Shaping a minibinder for a mycobacterial iron-sulfur protein

How does a small helical protein cover greasy side chains while satisfying the charged and polar groups around them? That is the problem on this 2Fe-2S iron-sulfur cluster-binding protein from Mycobacteriaceae, where tryptophans and leucines share a surface with arginines, serines and exposed backbone. Every structure and binding outcome here is a computational prediction rather than a measured result.

Target sequence: MTGPERGAAPVTHSVEVEPRGIILNAYDGEAIMGAAQRCGFHWPTLCNGDGTCSICWVEVKAGEQHLSPMQDGERETLELLSVRLRAGRAIRLACQARVEGDITVWKAGVRPRTAEEAERADVVDEPLAPGI

Starting binder: DIEEVLNNPKYKGPVEDMEDTVDQYREILRRDGDESDDDIEREVERYRRRLIRIIRRKYGEDS

The two are predicted to dock like this:
């Protein structure tokens, strides 16, 4: 009798990011933007996920019922965006909305990090020993 | 100066993020088809100026 396979692959959900057709895997309950960053993608943001920026928002094209309920803080930030932007469509903050099933979102500017971004400036080698 | 933010390489990453988001904002507003181009551009420019101020505050020389 073997023990249960604890720590086996966690439950993941598919996050399709249009228009580029990027597919992210998100852990259950993971924020959309957090999943992108963990998967090595750049996500447009100015607030680093504190829920107050007006950049990280997405249009949810499919699977809105698979996102965590909107909390008061997220709602308040979204109300700072134009009513026209939100009229008749689902807009969520990617740093706040947690993924609980497959979704499709529309977000411009999401892309793999470049080699330069992944490397970051000043990831330095060892110091050189000066001339002998 | 707004042109300083847009032209200074220091802000290149944040400005790209802003431009992508502003374009998406415009596209969504145009989808309704009932707004005049002038009204859309006025609203878009207001949003863009707000983002430029945020970029300057977060990445500015005075931070």
């Amino acid at each position: 009798m073997t023990g249960p396979e604890r720590g086996a692959a966690p439950v993941t959900h598919s996050v399709e990011v249009e228009p580029r057709g990027i597919i992210l895997n998100a852990y259950d309950g993971e924020a959309i933007m957090g999943a992108a960053q963990r998967c090595g993608f750049h996500w447009p943001t100015l607030c680093n996920g504190d829920g107050t920026c007006s950049i990280c928002w997405v249009e949810v094209k499919a699977g809105e019922q698979h996102l965590s309920p909107m909390q008061d803080g997220e709602r308040e930030t979204l109300e700072l965006l134009s009513v026209r932007l939100r009229a008749g469509r689902a807009i969520r903050l990617a740093c706040q909305a947690r993924v609980e099933g497959d979704i499709t979102v529309w977000k411009a500017g999401v892309r793999p990090r470049t080699a330069e971004e992944a490397e970051r400036a000043d990831v330095v080698d060892e110091p050189l020993a000066p001339g002998i | 100066d707004i042109e300083e933010v847009l032209n200074n390489p220091k802000y290149k990453g944040p400005v790209e993020d802003m431009e992508d988001t502003v374009d998406q904002y415009r596209e969504i507003l145009r989808r309704d088809g009932d707004e005049s181009d002038d009204d859309i551009e006025r609203e878009v420019e207001r949003y863009r100026r707000r983002l430029i101020r945020i970029i300057r505050r977060k990445y500015g020389e005075d931070s």

The 63-residue binder meets the target mainly through its second and third helices. Each variant is compared with the baseline, the best design up to that point. Mutations always refer to the binder.

1. Y25W+E43Q+Y47T ranks lower than the starting design. In helix 3, Y47 hydrogen bonds to the target's W57 and S54 backbone and rests against its L81; the short threonine keeps none of this. W25 and Q43 preserve their predecessors' contacts, so the lost tyrosine is the likeliest cause.

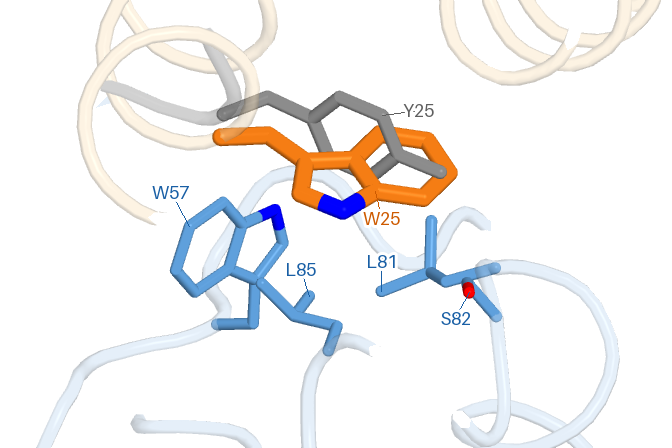
Y25W beside target W57, S82 and L85, with the old side chain gray, the new one orange and target residues blue. The close-ups each come from a single predicted structure, whose polar contacts are dashed; the text follows the consensus of the predictions, so the two can differ.

2. T21R+R31E+I55V is predicted to be very harmful. The binder can no longer be placed reliably, so only the old contacts offer clues. In helix 2, T21 sits against target I55 and W57, where arginine may not fit, and R31 pairs with target E59, which glutamate would probably repel.

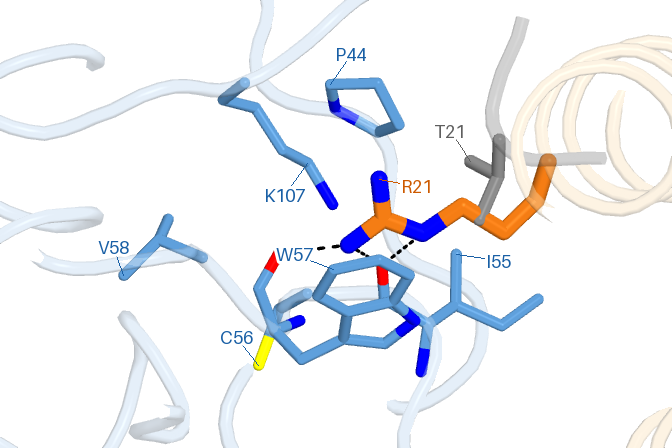
T21R with target I55, W57 and K107.

3. Q24G+Y25M ranks higher and becomes the baseline. M25 keeps the tyrosine's contacts with target W57 and L85, while glycine gives up glutamine's hydrogen bonds to the backbone of target W106 and A108. Less bulk may let helix 2 settle more comfortably, though the contacts alone do not explain the gain.

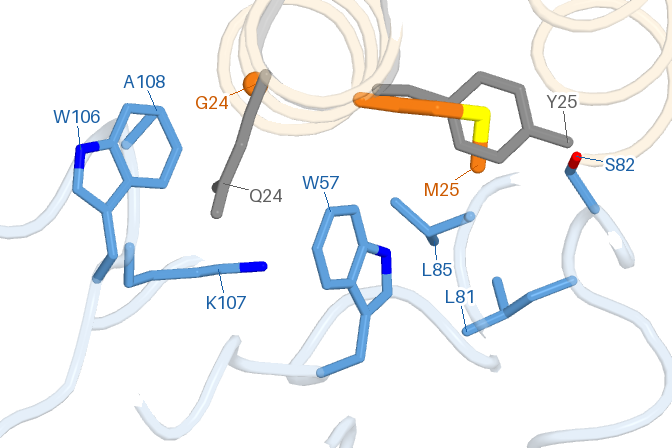
Q24G+Y25M among target W57, L85, W106 and A108.

4. I55Y+Y59A leaves the ranking about level, and the baseline stays. Tyrosine takes over isoleucine's contact with target L46, and the binder's Y59 only grazed that leucine anyway. This end of helix 3 appears tolerant.

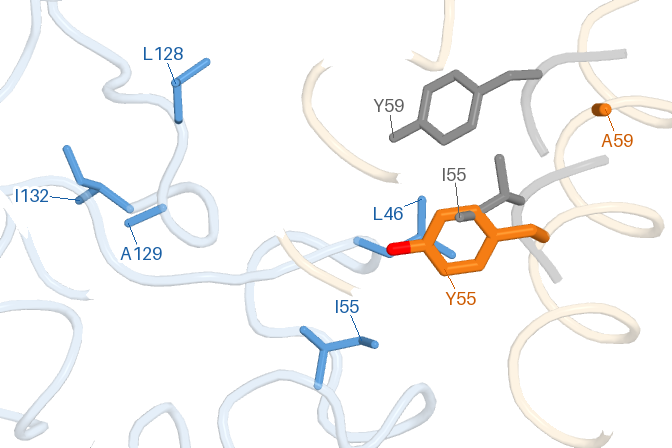
I55Y+Y59A near target L46 and I55.

5. E35Y+L51N+S63Q is predicted to be helpful, and all three carry forward. In the loop between the helices, Y35 stays against target R84 but loses the salt bridge. N51 touches target I55 as leucine did, and Q63 remains off the interface. Y47 gains contact with target S54, but no single mutation can take the credit.

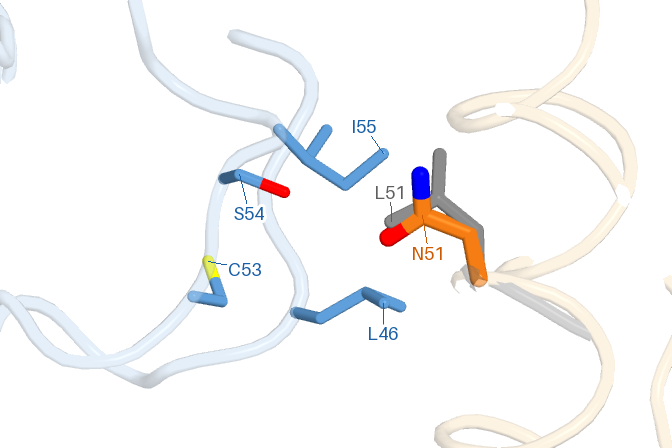
L51N next to target S54 and I55.

6. D17M+G24L+I28T ranks much lower. Methionine cannot make D17's hydrogen bonds to target H42 and the T45 backbone. T28 loses isoleucine's contact with target W57 and W106, and M25 also leaves W57. With leucine refilling position 24, helix 2 may sit less well over the tryptophans.

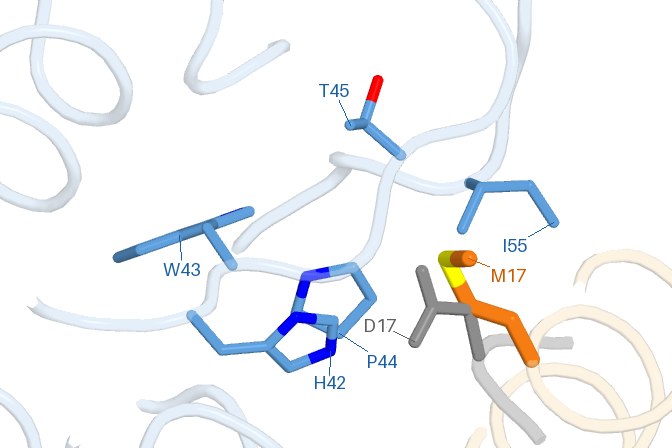
D17M near target H42, P44 and T45.

7. E16R+I54M+E61P is predicted to be harmless, but brings no gain and is not kept. M54 in helix 3 adds target C53 to its existing contact with target L46. R16 in helix 2 approaches target R111, a like charge, and P61 has no lasting target contact.

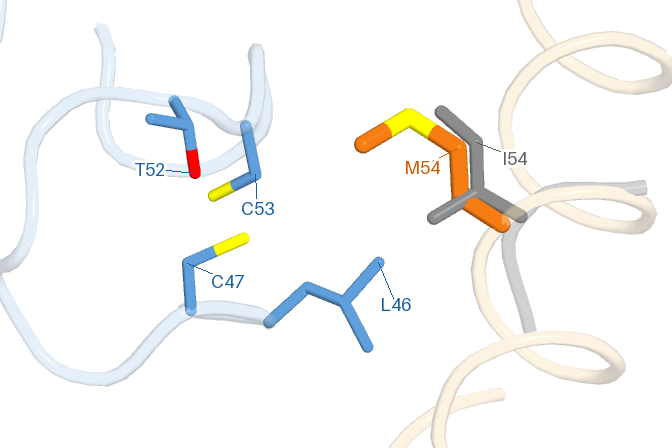
I54M with target L46 and C53.

8. E16R+I54M also ranks level with the baseline. The same new contacts appear, while K58 loses its hydrogen bond to the target's L46 backbone. Comparison with the previous variant suggests that the proline matters little here.

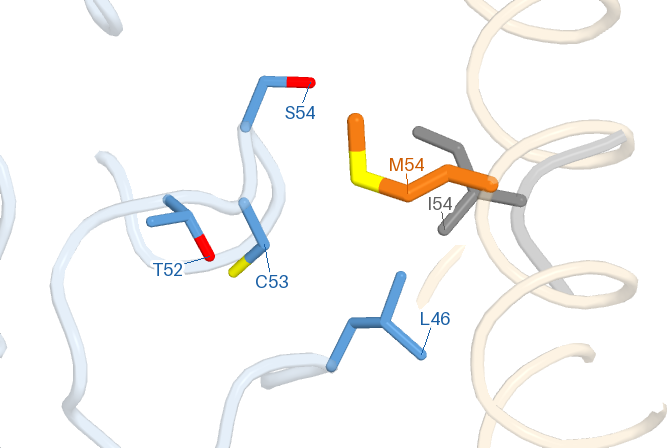
I54M beside target L46, C53 and S54.

9. With E16R+E27H, the ranking hardly moves. Histidine lies against target W106 just as glutamate did, so this helix 2 contact seems not to need a negative charge. R16 again neighbors target R111 with no evident cost.

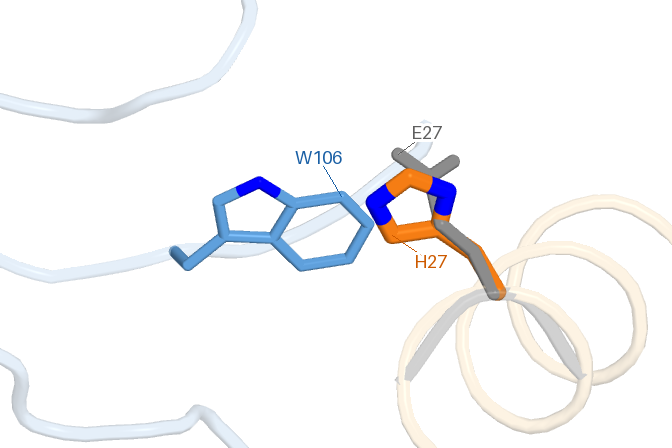
E27H and target W106.

10. D17P+Y47L+K58R is predicted to be strongly harmful. Proline drops D17's hydrogen bonds and may distort helix 2. Leucine only brushes target S54 and L81, and has no hydroxyl to replace tyrosine's hydrogen bonds. R58 finds a salt bridge with target D50, apparently too little compensation.

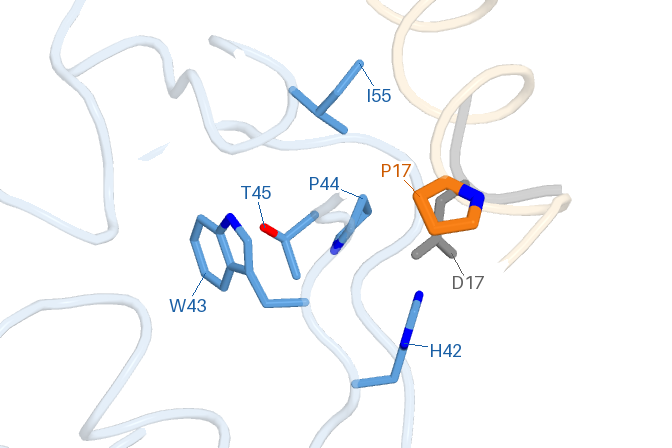
D17P near target H42, P44 and T45.

11. M18L+E27D+Y47H falls lower in the ranking. Histidine is aromatic and polar, yet it keeps only the contact with target S54, losing tyrosine's hydrogen bonds and target L81. Reach probably matters here. L18 also draws back from target I55, while D27 stays against target W106.

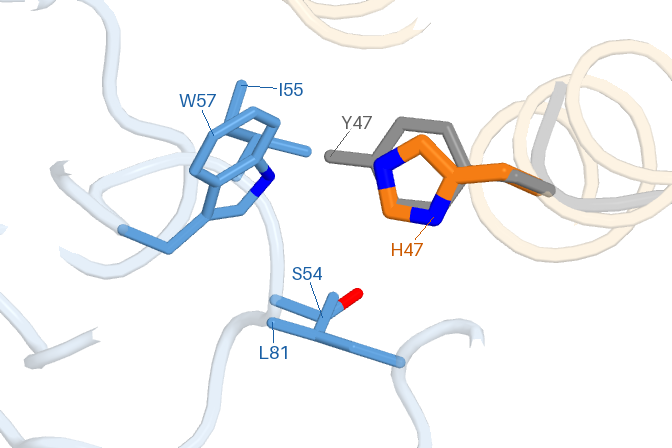
Y47H with target S54, W57 and L81.

12. I28T+Y35F+E43R ranks far lower. Arginine replaces E43's salt bridge to target R84 with a like-charge encounter and loses the hydrogen bond to target S82. T28 again lets go of both target tryptophans, while F35 keeps its contact with R84. Either the charge reversal or the lost nonpolar cover could explain the drop.

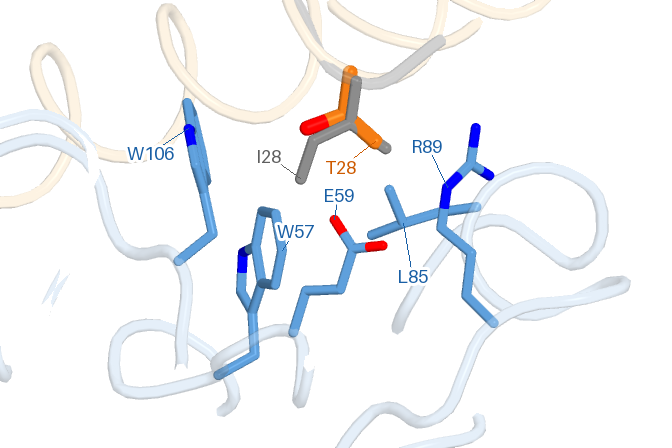
I28T among target W57, L85, R89 and W106.

13. D17A+Y47R+R50L is predicted to be harmful. Alanine removes D17's hydrogen bonds, and L50 abandons arginine's contacts with target S54 and L80. R47 hydrogen bonds to the target's L80 backbone, but tyrosine's links to target S54 and W57 are gone. Polar contacts thus suffer on both helices.

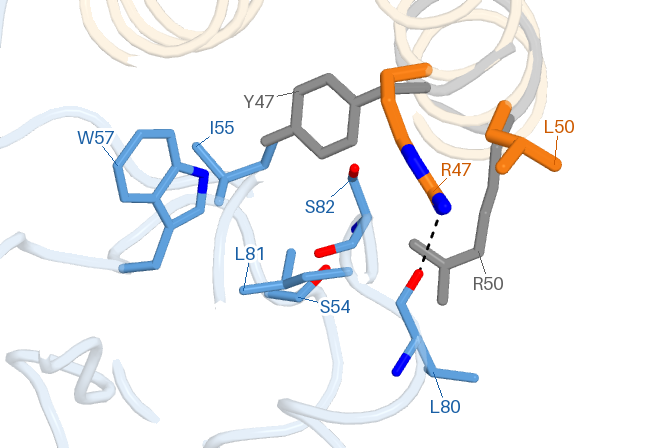
Y47R+R50L near target S54, W57, L80 and L81.

14. D32Y+N51E+K58L ranks lower. In the loop, Y32 touches target R89 without aspartate's salt bridge, and L58 cannot make lysine's hydrogen bond to the target's L46 backbone. E51 gains a hydrogen bond to target S54, though burying a charge beside target I55 may be costly.

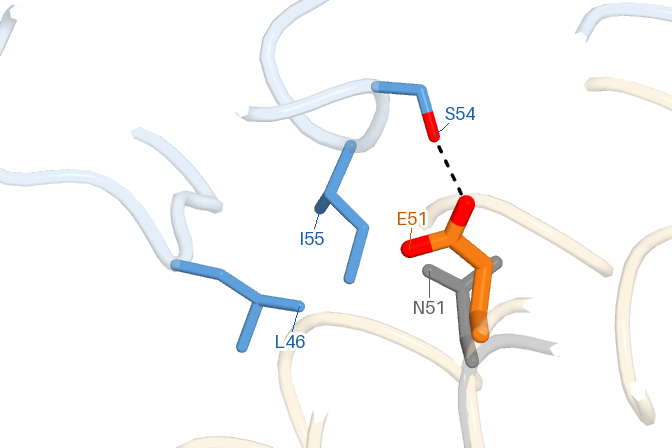
N51E beside target S54 and I55.

15. Y35F+E43P+Y47R is predicted to be severely harmful. Proline gives up the bonds to target S82 and R84 and probably strains helix 3. R47 hydrogen bonds to target S54 and the L80 backbone but misses target W57. A new salt bridge from D39 to target R84 does not rescue the design.

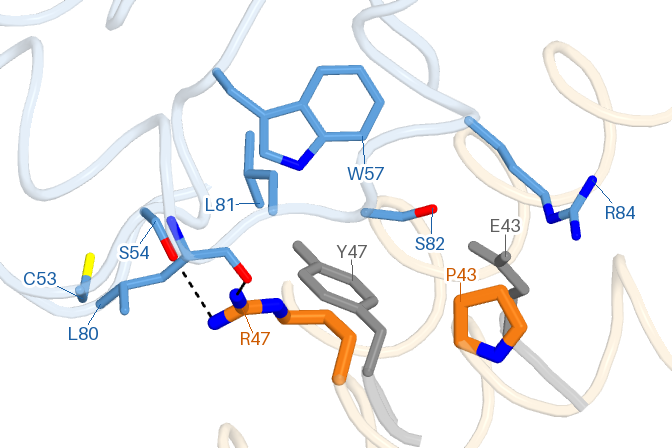
Y47R+E43P with target S54, W57, S82 and R84.

16. D39Q+E43V+Y47V comes out lower. V43 still touches target R84 but offers neither charge nor hydrogen bonding, and V47 and Q39 make no consistent contact. Helix 3 loses important polar links, and valine is also a poor helix former.

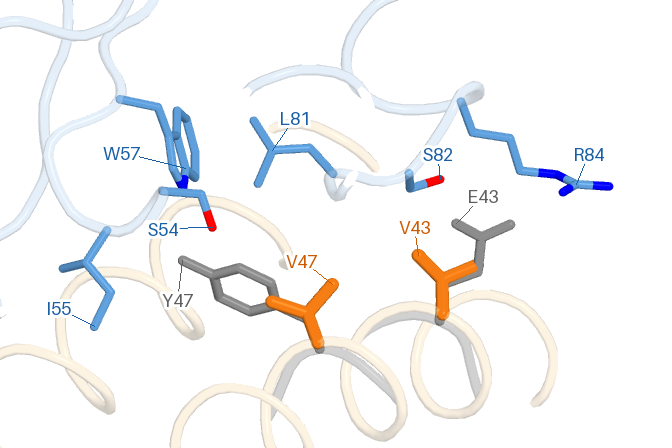
Y47V+E43V near target W57, L81, S82 and R84.

17. E43D+I54M+E61P ranks higher and is the new baseline. The shorter acid keeps its bonds to target S82 and R84 and nestles against the serine. D39 also pairs with R84, and I28's backbone hydrogen bonds to target R89 as D32's salt bridge there disappears. I54M and E61P brought no gain alongside E16R, which points to E43D without isolating it.

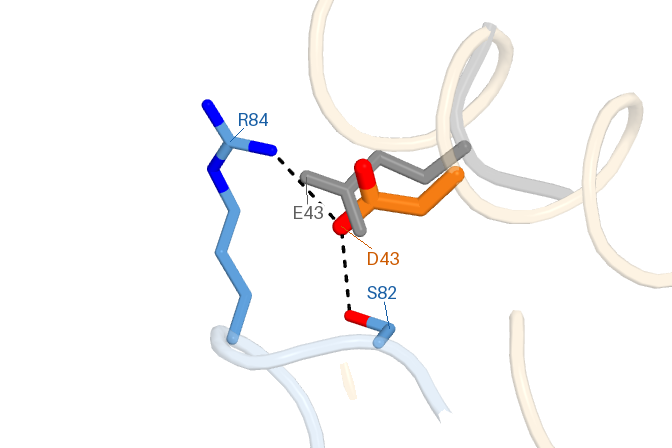
E43D with target S82 and R84.

18. D17I+Y35D+M54F is predicted to be harmless, with no advantage over the baseline, which stays. I17 trades hydrogen bonds for nonpolar contact with target H42, P44, L46 and P127. D35 forms a salt bridge with target R84, and F54 keeps methionine's partners. D17's hydrogen bonds therefore seem replaceable, at least in this combination.

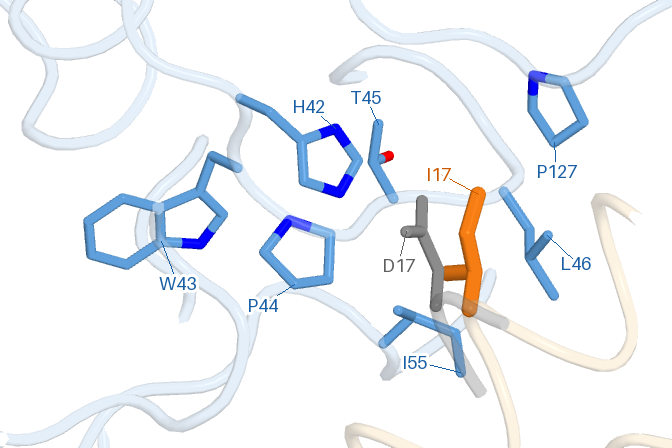
D17I among target H42, P44, L46 and P127.

The best design is variant 17, which ranks far higher than the start and has a confidently predicted interface. It carries Q24G+Y25M+E35Y+E43D+L51N+I54M+E61P+S63Q.

Final binder: DIEEVLNNPKYKGPVEDMEDTVDGMREILRRDGDYSDDDIERDVERYRRRNIRMIRRKYGPDQ

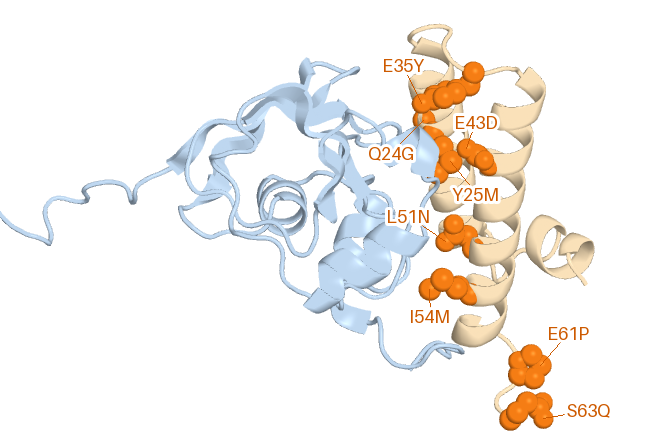
The final complex, with the target pale blue, the binder pale orange and side chains changed from the start as orange spheres.

What does this target want? On helix 2, the predictions favor T21, M25 and I28 covering the target's nonpolar patch of I55, W57 and L85, with glycine at 24 and R31 facing target E59. Binder position 17 accepts a hydrogen-bonding aspartate or, in one combination, isoleucine.

On helix 3, they favor tyrosine at 47, whose ring and hydroxyl link target S54, W57 and L81; every variant replacing it ranks lower. They also favor an acid at 43, aspartate in the best design, to engage target S82 and R84. Binder positions 54 and 55 accept several large hydrophobic side chains against target L46.

The predictions argue against threonine at 28, arginine at 21, loss of the acid at 43, and proline at 17 or 43. Each was tried alongside other mutations, so its individual cost remains an inference.